# Shaping a minibinder against a Methylobacterium histidine kinase

Our starting design is a helical minibinder of 86 residues, and its target is a Methylobacterium histidine kinase, possibly just one domain of it.

Target sequence: MADIIPLGAVPGAADARSMLLNLRQRLDAGEDIGPRVAQIRQSAAAMRALAGGLRRVLETPDERLAAEPEVLSAAEKILTLAERNVAKVEEFLRLAEDRKL

Starting design: MDVEEVIAYIRKKGKPGSGDAELFAIIIKALGKRFGLPEVAEIIKQIIQIIQFLDFDADDDDEDDDDVKEVIRILKDIVDILRELL

Here is the predicted structure of the unmutated complex.
């Protein structure tokens, strides 16, 4: 488990910059990070789909959902988190594309 | 199996009277439409991993920490249900 440092070295302290720096170090060392970038790209697509579905529902909640404030609050929390993480991952993907990944 | 069958299973499993089934259905529909229902559990696991890596900030004492934990719990519950359904 040594050298899992790039993505999981410090829980809760990681951000897009730390993730980019760790993957940059591995790339500079000659590691093929293509499979990991592909996985991250799929995760970004998944978060975009989740955010899109939640946003659509929150914009036009049906009567059952409108009567459930706890569910609406939870949906909004998930949407906010997904959008924030998509922005971070998209910034990372731009860097990875610049490195021919 | 389709999303309506998943919703029926969630309600039968014993989370009655809450909106959890509706929230789970929204998430499963969004991801199932994009990736296919059989893939949704693995897709959600990937989302959880990225959230924990990028945005889980344990030294942040505001609502964001509690919100992140709640979101991760909700997503894990969906994964557990989908794995039961296979």

The binder lays its second, third and fourth helices against a mostly helical surface. Nonpolar side chains cover target M47, L50, I78 and L81, while acidic ones pair with target R64, K77 and R84.

Nothing here is measured: the structures are computed, and each mutation's effect is inferred from how favorably the modelled interface is rated. Every step mutates the binder and is compared with the baseline, the best design so far.

## E22W/A30V/I50L

In helix 2, E22 forms a salt bridge with target R64, and A30 grazes target A49 and G53. In helix 3, I50 rests on target M47.

This step is predicted to be beneficial, and all three mutations enter the baseline. The pose shifts: W22 lies against target R64 and L65, V30 covers target G53, and L50 reaches target S43, M47 and V89. Better nonpolar coverage may outweigh the lost salt bridge, though no single mutation can take the credit.

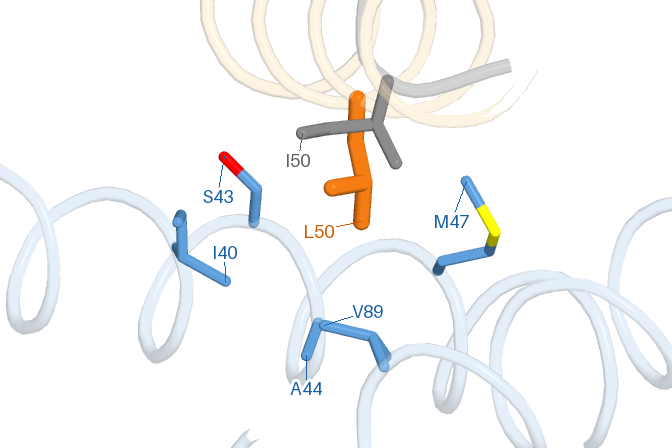
I50L beside target S43, M47 and V89, with the old side chain gray, the new one orange and target residues blue. Here and below, any dashes link polar atoms that lie close in one sampled model; the text counts only contacts that most of the models share.

## I26R/Q46P/L50A/D59P

I26 contacts target V57 and L65, Q46 brushes target Q42 and S43, and L50 sits against target M47. D59, in a loop, has no steady partner.

The combination is predicted to be strongly deleterious, leaving no reliable pose. Proline may disrupt helix 3, alanine removes packing, and arginine brings charge to a nonpolar patch.

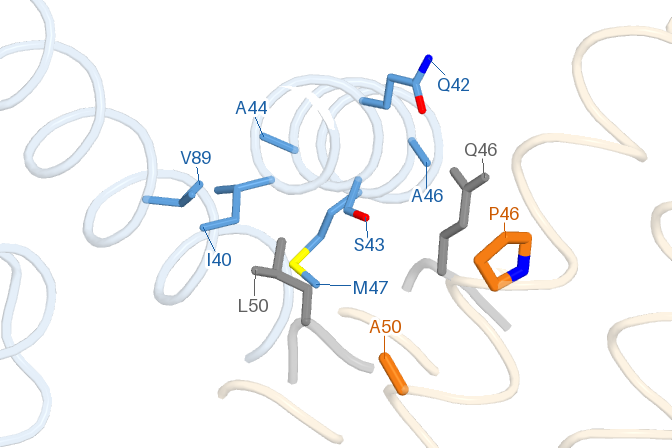
L50A and Q46P, overlaid on the baseline pose, near target Q42, S43 and M47.

## L50F/D57L/D59N/V71D

Besides L50 and the unpartnered D59, this step changes loop residue D57, beside target A13 and A14, and V71 in helix 4, which touches target K77, I78 and L81.

Again the prediction is strongly deleterious, with no dependable placement. Aspartate at 71 is a plausible culprit, since burying a carboxylate against nonpolar side chains is costly.

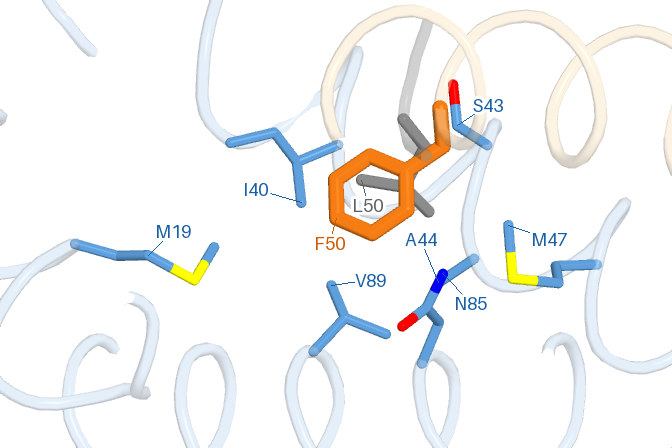
L50F, overlaid on the baseline pose, near target S43, M47 and V89.

## I51D/F56N/D57I

I51 lies on target M47 and L81. In the loop, F56 meets target L7, G8 and V10, and D57 meets target A13 and A14.

These mutations are predicted to be severely deleterious, and the pose becomes uncertain. Two hydrophobic contacts turn polar at once, with the charge at 51 probably especially hard to accommodate.

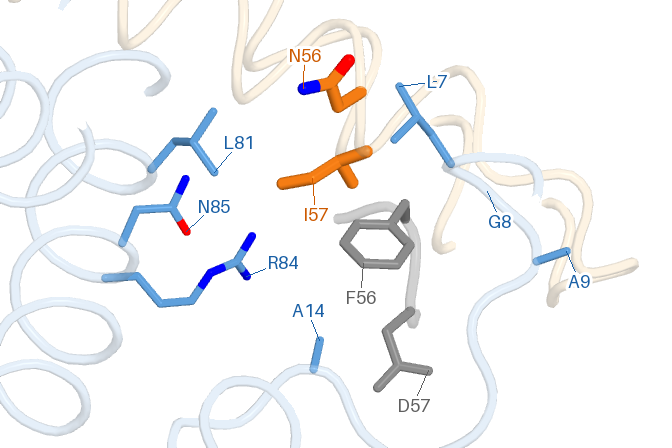
D57I and F56N, overlaid on the baseline pose, near target L7, G8 and A14.

## L31H/F53Y/D64Q/V71F

L31 touches target L50, F53 touches target M19, and D64 pairs with target R84. V71 sits against target I78 and L81.

The set is predicted to be highly deleterious, yielding no trustworthy complex. Added polarity, a missing salt bridge and crowding at 71 could each contribute.

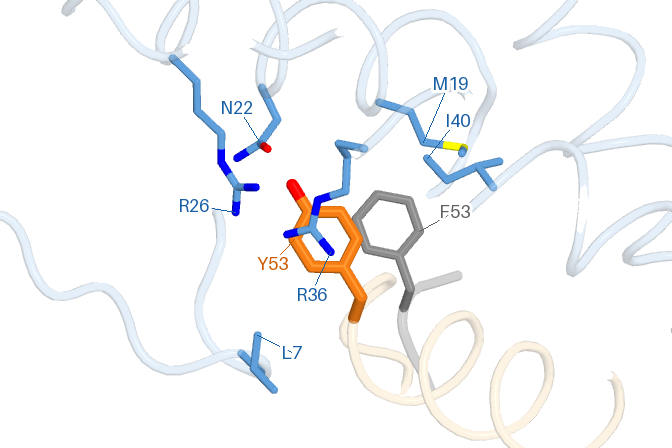
F53Y, overlaid on the baseline pose, near target L7, M19 and I40.

## I43L/Q46R/E70K

I43 only skims target A46, and Q46 skims target Q42 and S43. E70 forms a salt bridge with target K77.

The predicted effect is strongly deleterious, and the binder finds no convincing position. E70K puts like charges together, which may matter, although the lighter contacts cannot be excluded.

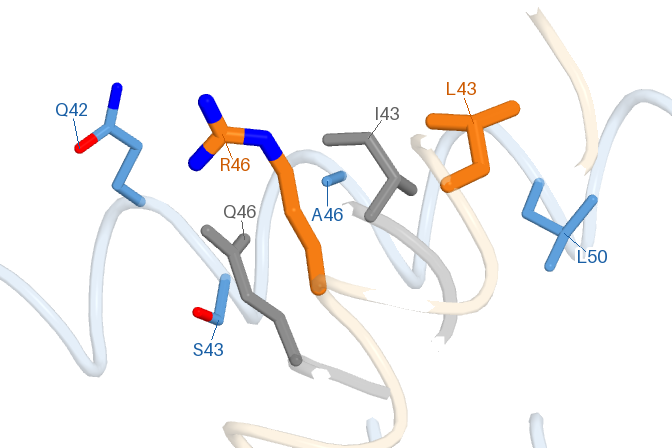
Q46R and I43L beside target Q42, S43 and A46.

## V30A/F56E/V71T

V30 covers target G53, F56 lies along target L7, G8 and V10, and V71 meets target K77, I78 and L81.

This trio is predicted to be strongly deleterious, with no reliable pose. Each mutation removes nonpolar surface, even threonine, which keeps valine's shape but trades a methyl for a hydroxyl.

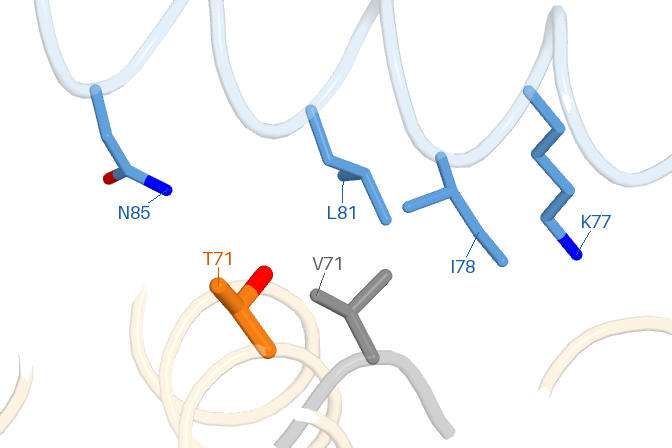
V71T beside target K77, I78 and L81.

## F53Y/L54D/D67Y/I74M

F53 and L54 both touch target M19, and L54 also reaches target N85. In helix 4, D67 pairs with target K77, and I74 contacts target I78.

The variant is predicted to be markedly deleterious. Y53 moves to target G8, and D54 scarcely reaches the target. M74 keeps its partner, while Y67 hydrogen-bonds to the backbone of target K77 and L81. Those bonds apparently cannot replace the salt bridge and the packing around target M19.

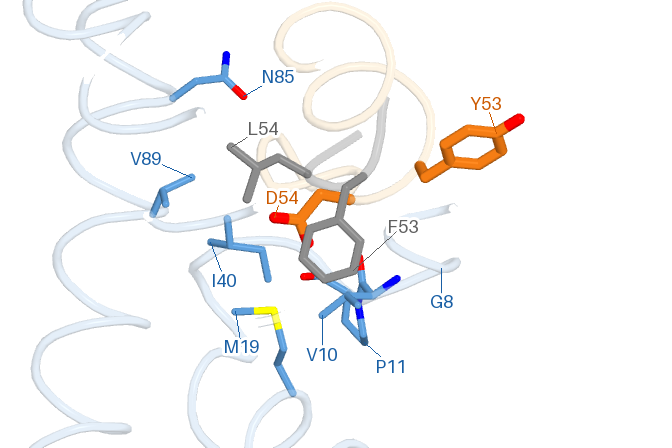
L54D and F53Y near target G8, M19 and N85.

## G19V/I47Y/D57T

G19, in helix 2, grazes target V71. I47 rests on target A46, M47 and L50, and D57 adjoins target A13 and A14.

Here the prediction is deleterious. V19 meets target E70, and T57 largely lets go. Y47 reaches the backbone of target I78 and A82 with hydrogen bonds, but the pose shifts and binder F35 and I51 lose contacts. The larger ring may displace its neighbors.

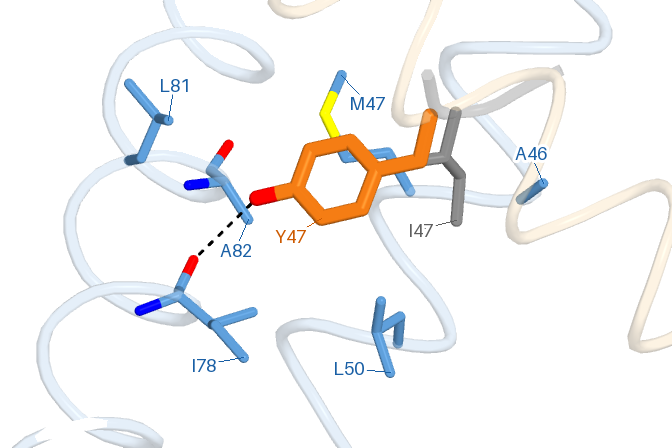
I47Y among target M47, L50, I78 and A82.

## Q46L/D57V/D67T/V71I

Q46 lightly touches target Q42 and S43, and D57 sits by target A14. D67 pairs with target K77, which V71 also contacts, along with target I78 and L81.

Together these are predicted to be severely deleterious, leaving the placement unresolved. The lost charge pair may contribute, and position 71 may lack room for even one more carbon.

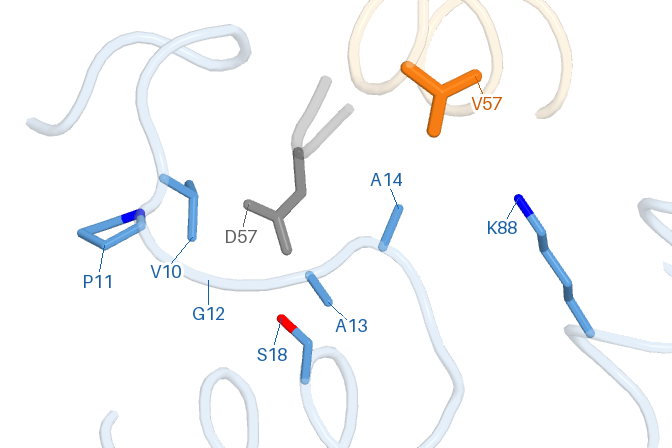
D57V, overlaid on the baseline pose, near target G12, A13 and A14.

## F35Y/A41E/I43A/Q46L

F35 covers target A46 and A49. A41 has no steady contact, while I43 and Q46 only brush the stretch from target Q42 to A46.

This step is predicted to be strongly deleterious, with no credible pose. Such modest contacts do not readily explain the size of the loss.

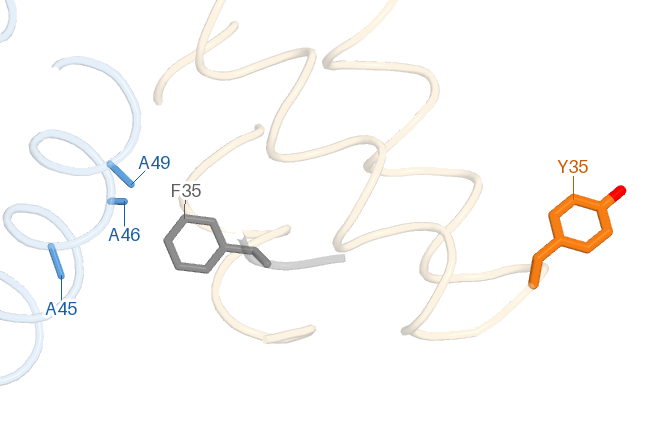
F35Y, overlaid on the baseline pose, near target A45, A46 and A49.

## I27V/L50F/I51M

I27 touches target L50. Binder L50 contacts target S43, M47 and V89, and I51 bridges target M47 and L81.

Although all three stay hydrophobic, the result is predicted to be deleterious. V27 makes only glancing contact, F50 turns to target I40 and S43, and M51 lies on target L81 and A82. Both leave target M47, suggesting that shape matters here as well as hydrophobicity.

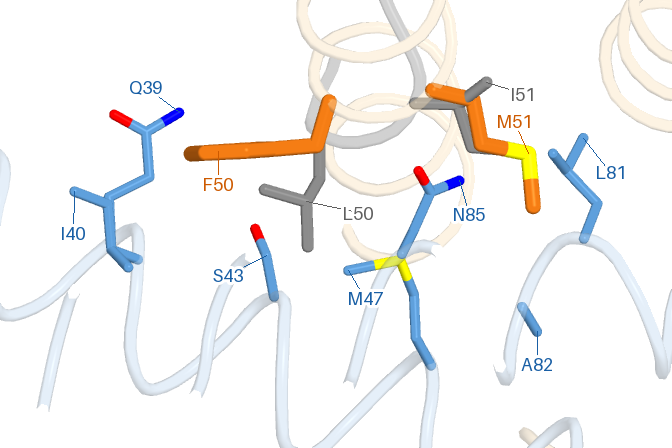
L50F and I51M near target I40, M47 and L81.

## G19K/W22R/I26L/Q49D

G19 grazes target V71, W22 lies on target R64 and L65, and I26 touches target V57 and L65. In helix 3, Q49 barely reaches target Q39.

The prediction is beneficial, and these four mutations join the baseline. K19 rests against target E70 and V71, and L26 against target L54 and V57. R22 forms a salt bridge with target E68, and D49 with target R36. Matching charges at the rim probably helps, though the repacking could too.

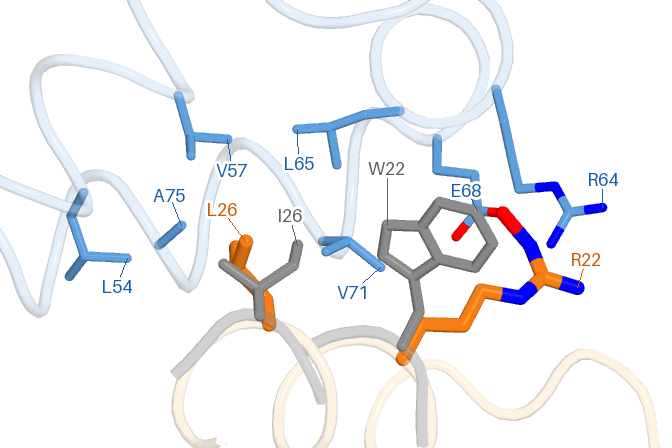
W22R and I26L near target L54, V57 and E68.

## I47M/L50A/F53M/L54Y

Along helix 3, I47 and L50 share target M47. F53 now nestles among target M19, L20, L23 and I40, and L54 meets target N85 and K88.

This combination is predicted to be strongly deleterious. M47 keeps the old partners and Y54 gains some, including a hydrogen bond to the backbone of target K88. But A50 makes only a backbone hydrogen bond to target N85, M53 loses target L20 and L23, and binder D49 parts from target R36. Thinner packing at 50 and 53 is a likely cause.

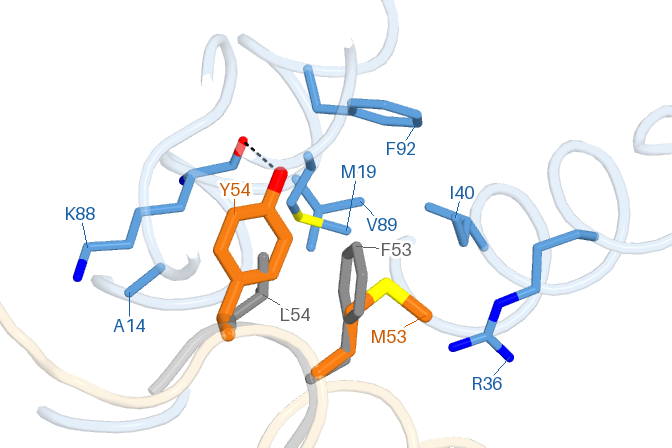
L54Y and F53M near target M19, I40 and K88.

## R22I/L26R/L50Y/I74M

R22 pairs with target E68, and L26 covers target L54 and V57. Binder L50 touches target S43, M47 and V89, while I74 skims target I78.

The outcome is predicted to be severely deleterious, without a reliable pose. A salt bridge is removed, arginine again faces a nonpolar patch, and a ring may fit position 50 poorly.

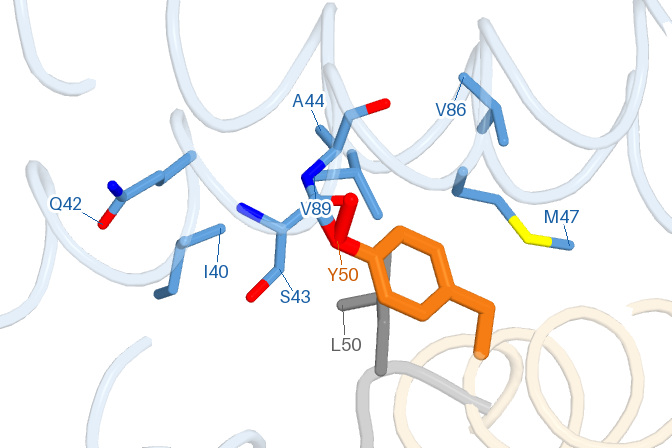
L50Y, overlaid on the baseline pose, near target S43, M47 and V89.

## V3K/V30A/D57N

V3, in helix 1, has no steady contact. V30 covers target L50 and G53, and D57 grazes target A14 and D15.

These changes are predicted to be strongly deleterious. Neither K3 nor N57 holds the target, A30 touches target G53 and L54, and binder D49 loses its salt bridge. Both steps containing V30A fare badly, suggesting that valine's bulk helps, though effects on the binder's fold remain possible.

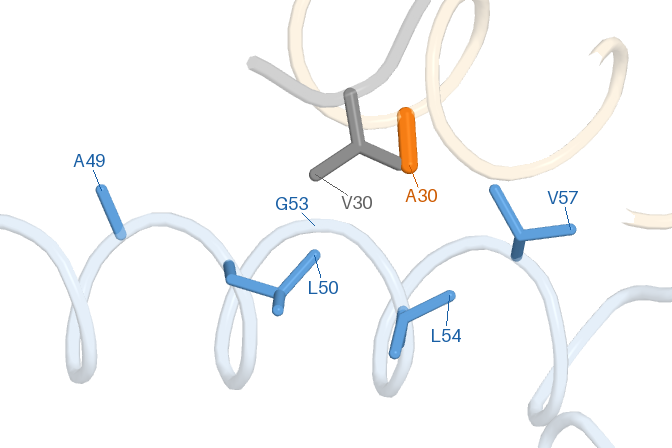
V30A beside target L50, G53 and L54.

## D49I/F53V/D64E

D49 pairs with target R36, and D64 with target R84. F53 sits among target M19, L20, L23 and I40.

The step is predicted to be deleterious. E64 preserves its salt bridge, but I49 turns to target I5, and V53 touches only target A16 and L20. The lost charge pair and the smaller side chain at 53 are the likelier causes.

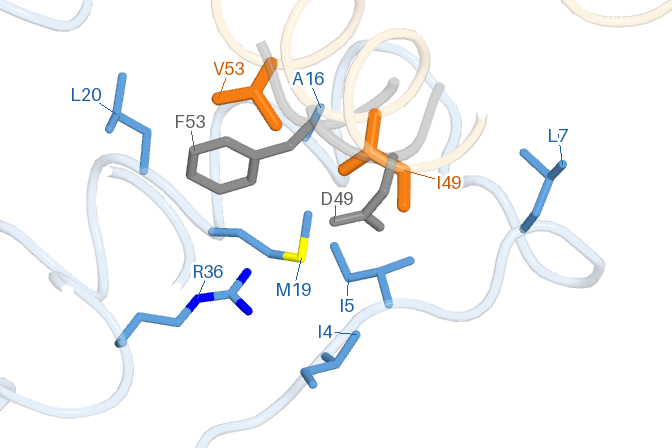
F53V and D49I near target I5, A16, L20 and R36.

## I47A/D55Y/F56N/A58S

I47 contacts target A46, M47 and L50. F56 rests on target M19, which D55 brushes, and A58 grazes target A14.

This set is predicted to be neutral, so the baseline stays. A47 keeps only target M47, and the other three have no steady partner. These contacts seem dispensable here, hinting that I51D or D57I weighed more than F56N in the earlier step.

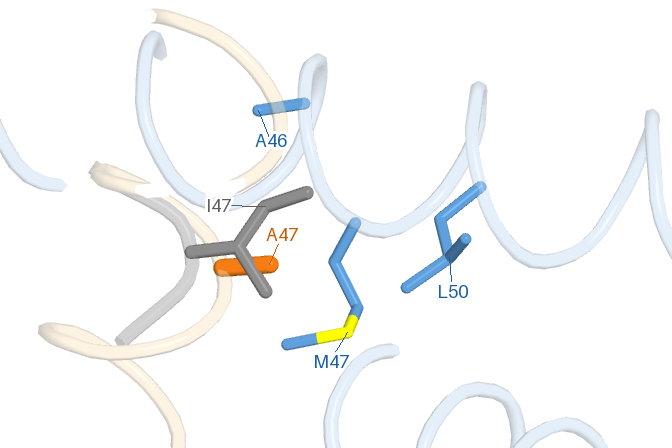
I47A beside target A46, M47 and L50.

## What this target wants

The best design carries G19K/E22R/I26L/A30V/Q49D/I50L relative to the start. Its modelled interface is confident, and it is predicted to be a large improvement.

Final design: MDVEEVIAYIRKKGKPGSKDARLFALIIKVLGKRFGLPEVAEIIKQIIDLIQFLDFDADDDDEDDDDVKEVIRILKDIVDILRELL

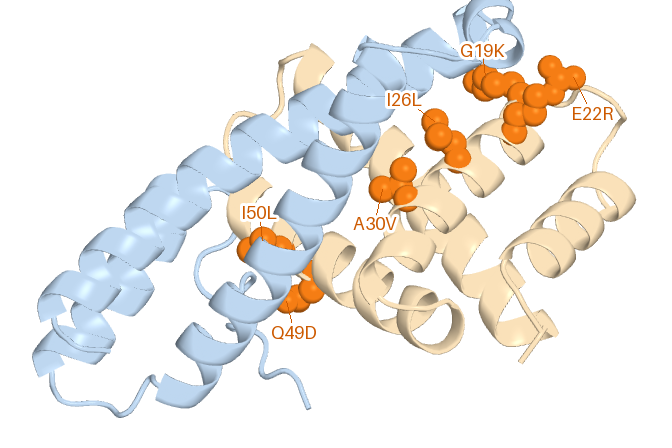
The whole final complex, with the target pale blue, the binder pale orange and side chains that differ from the start as orange spheres.

Because mutations always came in groups, advice on any single position is an inference. The predictions favor a closely fitted hydrophobic center. That means binder leucine at 26 against target L54 and V57, valine at 30 over target G53, leucine at 50 and isoleucine at 51 on target M47, and valine at 71 against target I78 and L81. They also favor phenylalanine at 53 by target M19 and I40, with leucine at 54 beside target N85 and K88.

Around that center, they favor complementary charges: binder R22 with target E68, D49 with target R36, D64 with target R84, and D67 with target K77, with binder K19 near target E70. Binder position 47 appears to tolerate alanine, and 55, 56 and 58 also look forgiving.

The predictions disfavor charges on the nonpolar patches, alanine at binder positions 30 or 50, aromatic rings at 50, and broken salt bridges. Every variant replacing binder Q46, D57 or V71 also fares worse, so these are best kept, even though the light contacts of the first two do not explain why.